# Reshaping a minibinder against a Halovivax MaoC family dehydratase

The binder covered a patch of β-strands and adjoining loops on its target, a MaoC family dehydratase from Halovivax. Glutamates, aspartates and threonines made up much of this surface, with a few nonpolar side chains among them.

Target sequence: MRYWEEYEVGETYRTAGRTVTESDISQFVELCGLFEPIFTDVEYVREHTPYDERFAPGELTGSFALGNVIRSGFIENAISMLDLEQTFLEPVFAGDTIAVDIEVDSVSETSDDERGIVVFEYEVTNQRGDTVAEMTETALIARRPDGE

Starting binder, a helical protein of 94 residues: SIHRAAAIRAVNRLARLVSVLRAQAERGEGTEAQRRLIERYERAGEIFRESVNATIEKYPDEENLSPEEAEQMREELQAALRQKRALVEDIRSQ

All structures and outcomes described here were computed, not measured. Each mutant was built from the current lead, the best design up to that point, and compared with it.

## Glu46→Arg and Gln83→Thr

Neither Glu46, in the binder's helix 2, nor Gln83, in helix 3, made lasting contact with the target. In silico, the double mutant's affinity improved, and it became the current lead. The new residues also stayed clear of the target, so contacts did not explain the gain. A more positive overall charge may have suited the acidic surface, but neither substitution was tested alone.

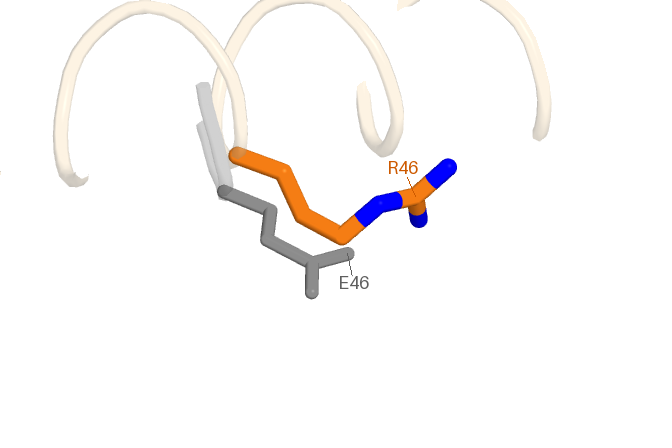
Glu46→Arg, with no target residue near enough to draw; close-ups show old side chains in gray, new ones in orange and target residues in blue. Here and below, any dashes link polar atoms that lie close in one sampled model; the discussion ignores those that don't recur across predictions.

## Arg9→Tyr

Arg9, in helix 1, hydrogen-bonded to the target's Thr87. With tyrosine there, the binder was predicted to bind far worse. No reliable bound arrangement emerged, perhaps because a rigid, neutral ring fitted poorly where a flexible cation had been.

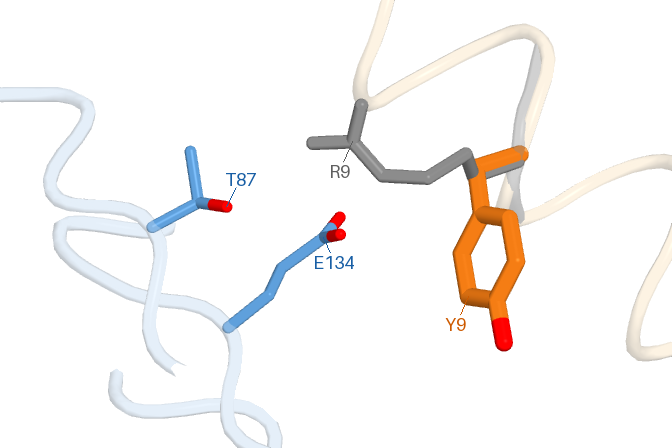
Arg9→Tyr laid onto the earlier design's pose, near target Thr87 and Glu134.

## Arg82→Met

Arg82, in helix 3, lay against target Gly129 and formed a salt bridge with Asp130. The computed change in binding was a decrease. Methionine preserved the packing on Gly129 but could not pair with Asp130, suggesting that the charge mattered.

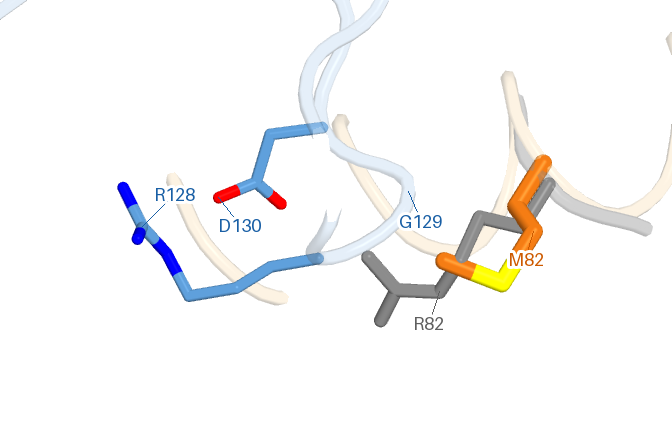
Arg82→Met beside target Arg128, Gly129 and Asp130.

## Gln24→Ser and Leu81→Met

Gln24, in helix 1, grazed target Val9, while Leu81, in helix 3, brushed Glu123 and Thr131. Against the target, this mutant performed worse than the current lead in the model. Ser24 no longer reached Val9, and Met81 added only a faint touch on Glu134. Such marginal changes did not clearly account for the loss.

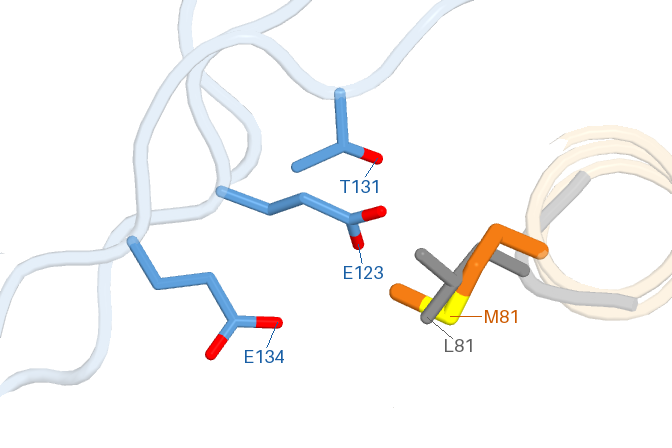
Leu81→Met near target Glu123, Thr131 and Glu134.

## Arg13→Glu and Arg85→His

Arg13, in helix 1, formed salt bridges with target Glu121 and Glu134 and a hydrogen bond with Thr136. Arg85, in helix 3, paired with Glu123, rested on Thr125 and hydrogen-bonded to Thr131 and the Gly129 backbone. The predicted result was a large loss of affinity, with no dependable docking. Glutamate would face like charges, and histidine is short and mostly neutral, so either could have been responsible.

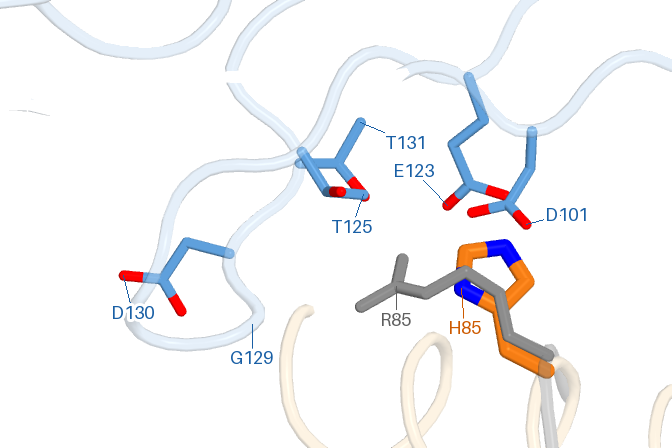
Arg85→His laid onto the earlier design's pose, among target Asp101, Glu123, Thr125 and Gly129 to Thr131.

## His3→Tyr and Arg35→Glu

His3, in helix 1, sat against target Leu89 and hydrogen-bonded to its backbone and to Glu90. Arg35, in helix 2, had no stable partner on the target. Modelled affinity declined steeply, and the binder's placement became uncertain. Tyrosine may have been too large for the histidine's niche, or the charge reversal may have weakened long-range attraction.

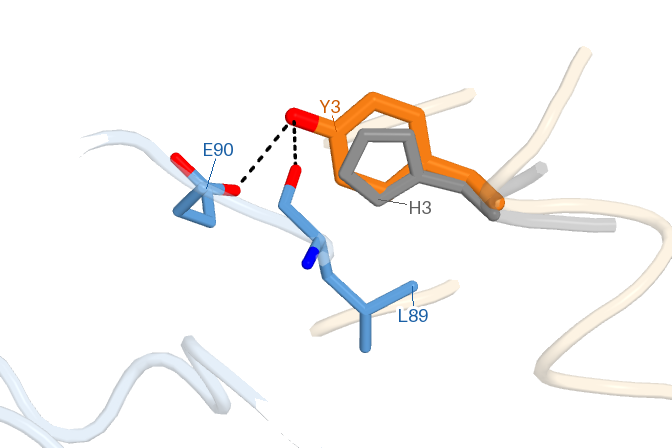
His3→Tyr beside target Leu89 and Glu90.

## His3→Phe and Arg85→Lys

This mutant changed binder His3, the partner of target Leu89 and Glu90, together with Arg85, which linked Glu123 to the Gly129 backbone and Thr131. It was expected to bind far worse and could not be placed reliably. Phenylalanine lacks histidine's hydrogen-bonding nitrogens. Lysine keeps the charge but not the broad guanidinium group with which arginine engages several acceptors at once. Their separate costs remained unknown.

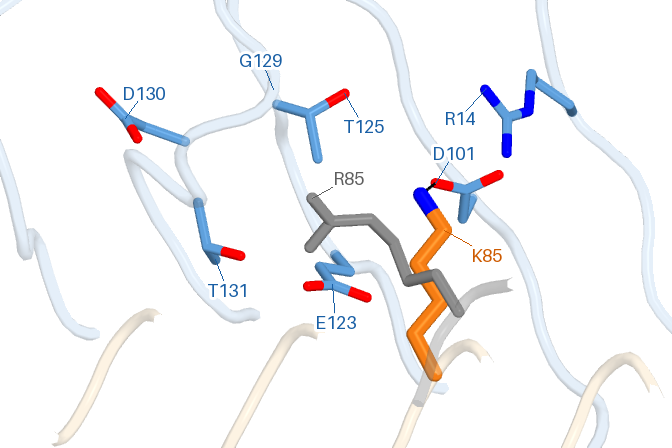
Arg85→Lys with target Arg14, Asp101, Glu123, Thr125 and Gly129 to Thr131.

## Val88→Thr

Val88, in helix 3, only skimmed target Thr12. Predicted binding decreased. Threonine kept that light touch, and binder Arg92 even gained contacts with target Val9, Gly10 and Glu11. The contacts therefore left the loss unexplained, a reminder that extra contacts need not improve a design.

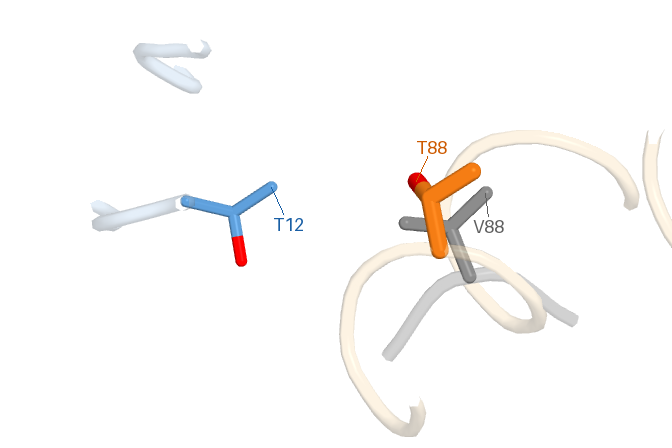
Val88→Thr next to target Thr12.

## Gln78→Lys and Arg92→Leu

Both positions lay in helix 3. Gln78 nestled against target Asp130 and Thr131, hydrogen-bonding to Glu90 and the Thr131 backbone, while Arg92 bonded to the Gly10 backbone. The mutant performed far worse in the calculation, yielding no trustworthy complex. Leucine's side chain cannot hydrogen-bond, and lysine, unlike an amide, can only donate, so either end of this stretch may have lost its hold.

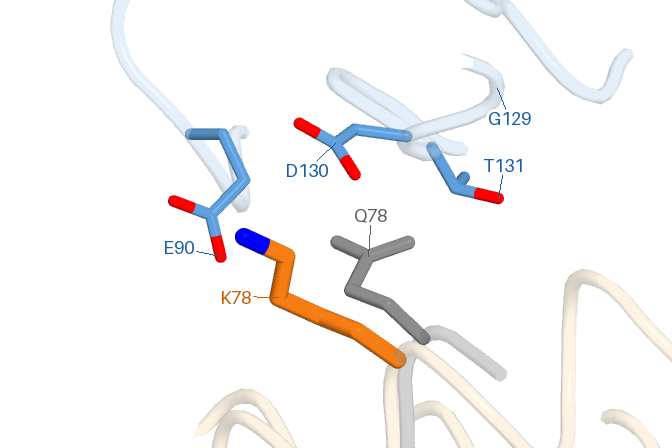
Gln78→Lys near target Glu90, Gly129, Asp130 and Thr131.

## Leu17→Val, Arg74→Pro and Arg82→Ser

Leu17, in helix 1, covered target Val9 and Gly10. In helix 3, Arg74 formed salt bridges with Glu90 and Asp130, and Arg82 with Asp130. The estimate was a severe drop in affinity, and the binding mode was unresolved. Reduced nonpolar contact, lost charges and a helix-disrupting proline were all plausible causes.

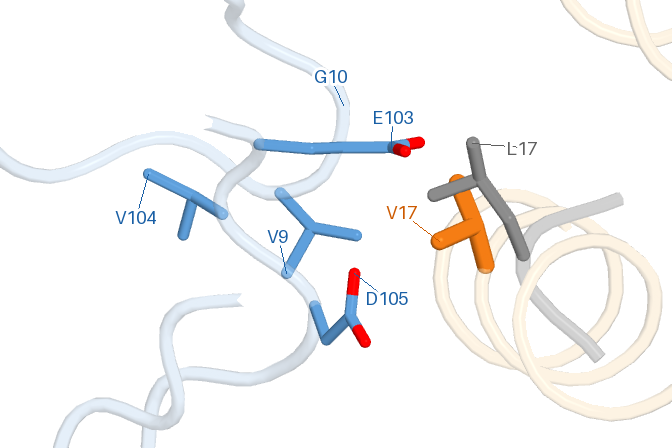
Leu17→Val near target Val9, Gly10 and Glu103 to Asp105.

## Arg82→Gln

Here the binder's Arg82, which met target Gly129 and Asp130, was replaced alone. In silico, affinity fell far below that of the current lead. Glutamine lost the salt bridge and scarcely reached Gly129. Methionine had retained that packing and cost less, which suggested that both charge and packing contributed.

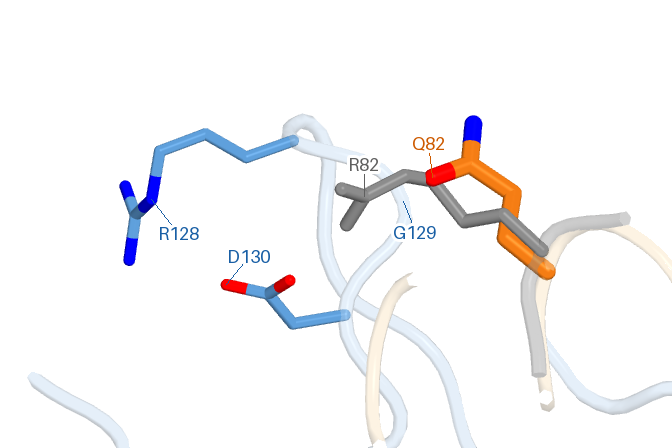
Arg82→Gln beside target Arg128, Gly129 and Asp130.

## Arg74→Glu

Binder Arg74 bridged the carboxylates of target Glu90 and Asp130. With glutamate in its place, the binder was predicted to bind much more weakly, and no convincing pose was found. The substitution probably turned attraction into repulsion. Like the earlier proline, it removed the cation that these acids shared.

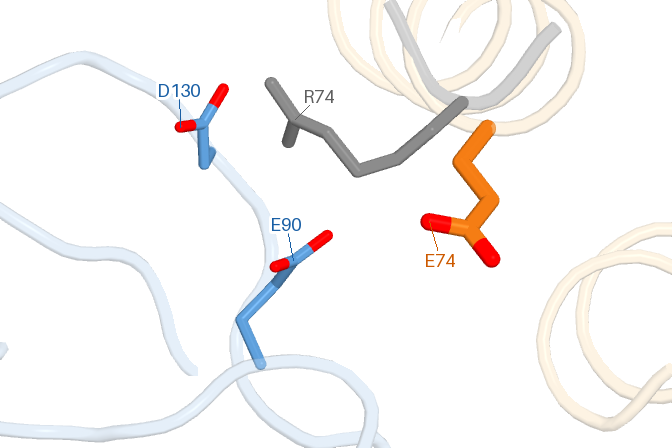
Arg74→Glu near target Glu90 and Asp130.

## Lys84→Arg

Lys84, in helix 3, formed a salt bridge with target Glu123. Computed binding increased, and this mutant became the current lead. Arg84 paired with Glu103 instead, while binder Arg9 lost its hydrogen bond to Thr87. Arginine's longer reach may have spread positive charge more usefully, since binder Arg85 already served Glu123.

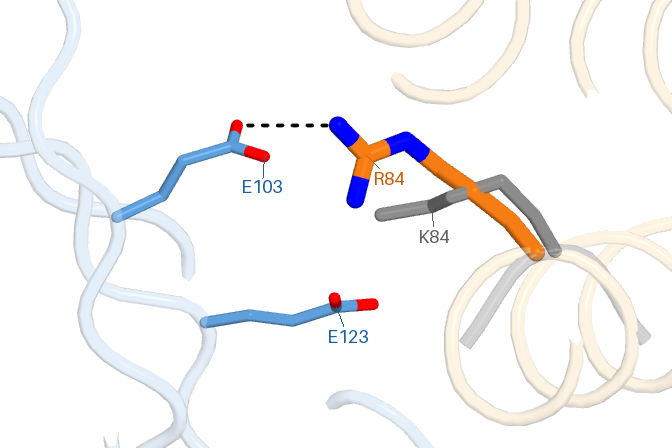
Lys84→Arg with target Glu103 and Glu123.

## Leu81→Tyr and Arg82→Gln

Binder Leu81 lightly touched target Glu123 and Thr131, and its neighbor Arg82 engaged Gly129 and Asp130. The mutant performed far worse than the current lead in the model and had no well-defined pose. Glutamine alone had already been very costly, so tyrosine evidently offered no rescue, although its own effect was unclear.

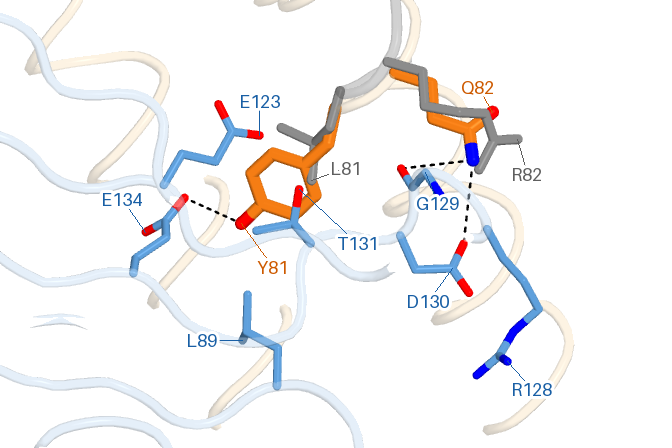
Leu81→Tyr and Arg82→Gln among target Leu89, Glu123, Arg128 to Thr131 and Glu134.

## Arg13→Lys and Arg92→Lys

In the current lead, Arg13 packed and paired with target Glu121, and Arg92 leaned on Thr12. The prediction was a loss of affinity. Lys13 still touched Glu121 but formed no salt bridge, whereas Lys92 kept the Thr12 contact and hydrogen-bonded to the Gly10 backbone. The missing salt bridge was the likelier cause, though the substitutions were not separated.

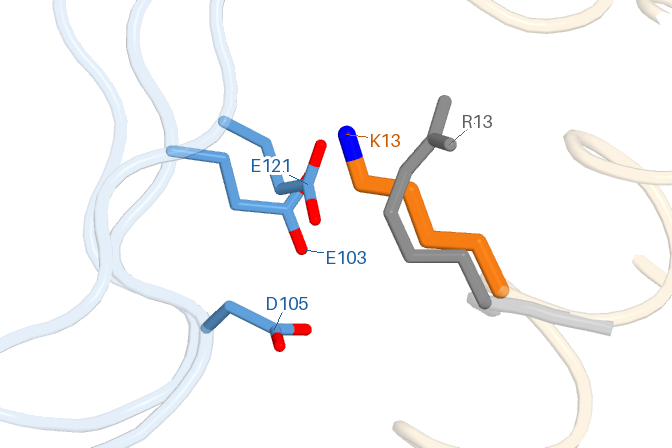
Arg13→Lys near target Glu103, Asp105 and Glu121.

## Glu62→Asp, Glu89→Ala and Ser93→Gln

The binder's Glu62, in a loop, and Glu89 and Ser93, in helix 3, had no persistent target contacts. Modelled affinity improved, making this mutant the current lead. Of the new residues, only Ala89 reached the target, grazing Thr12. Elsewhere, binder Leu17, Leu21 and Tyr41 gained packing on target Glu103, Val9 and Gly10, respectively, while His3 lost its bond to the Leu89 backbone. Removing a negative charge may have let the binder settle closer, but no single substitution could be credited.

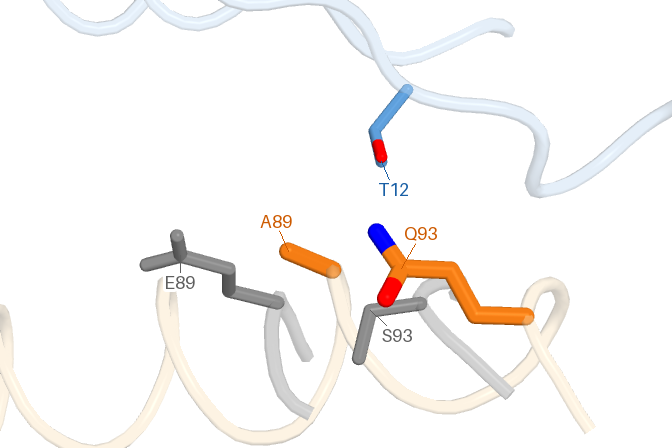
Glu89→Ala and Ser93→Gln near target Thr12.

## The resulting design

The best design carried Glu46→Arg, Glu62→Asp, Gln83→Thr, Lys84→Arg, Glu89→Ala and Ser93→Gln. It was predicted to bind far better than the starting design, through a confidently modelled interface.

Its sequence: SIHRAAAIRAVNRLARLVSVLRAQAERGEGTEAQRRLIERYERAGRIFRESVNATIEKYPDDENLSPEEAEQMREELQAALRTRRALVADIRQQ

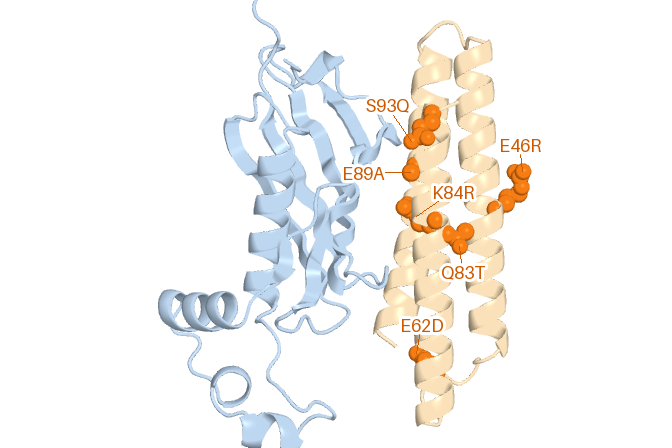
The final complex, with the target pale blue, the binder pale orange and side chains differing from the start as orange spheres.

## What this target wants from a binder

The predictions favored arginines facing the target's carboxylates. Single substitutions supported binder Arg74 at target Glu90 and Asp130, Arg82 at Asp130, Arg84 at Glu103, and Arg9, which finally paired with Glu134. Arg13, at Glu121, Glu123 and Glu134, Arg85, at Asp101 and Glu123, and Arg92, at Glu8, extended this network, but were changed only in combinations.

Around them, the modelled interface used hydrogen-bonding side chains at binder His3 and Gln78 for target Glu90, and at Tyr41 for the Gly10 backbone. Nonpolar Leu17, Val20 and Leu21 covered target Val9, and Ala6 met Leu89.

The predictions argued against neutralizing or reversing the interface charges, assuming that lysine could stand in for arginine, or making Val88 polar. They favored keeping the existing network and exploring its periphery, where both improved combinations had shed a glutamate.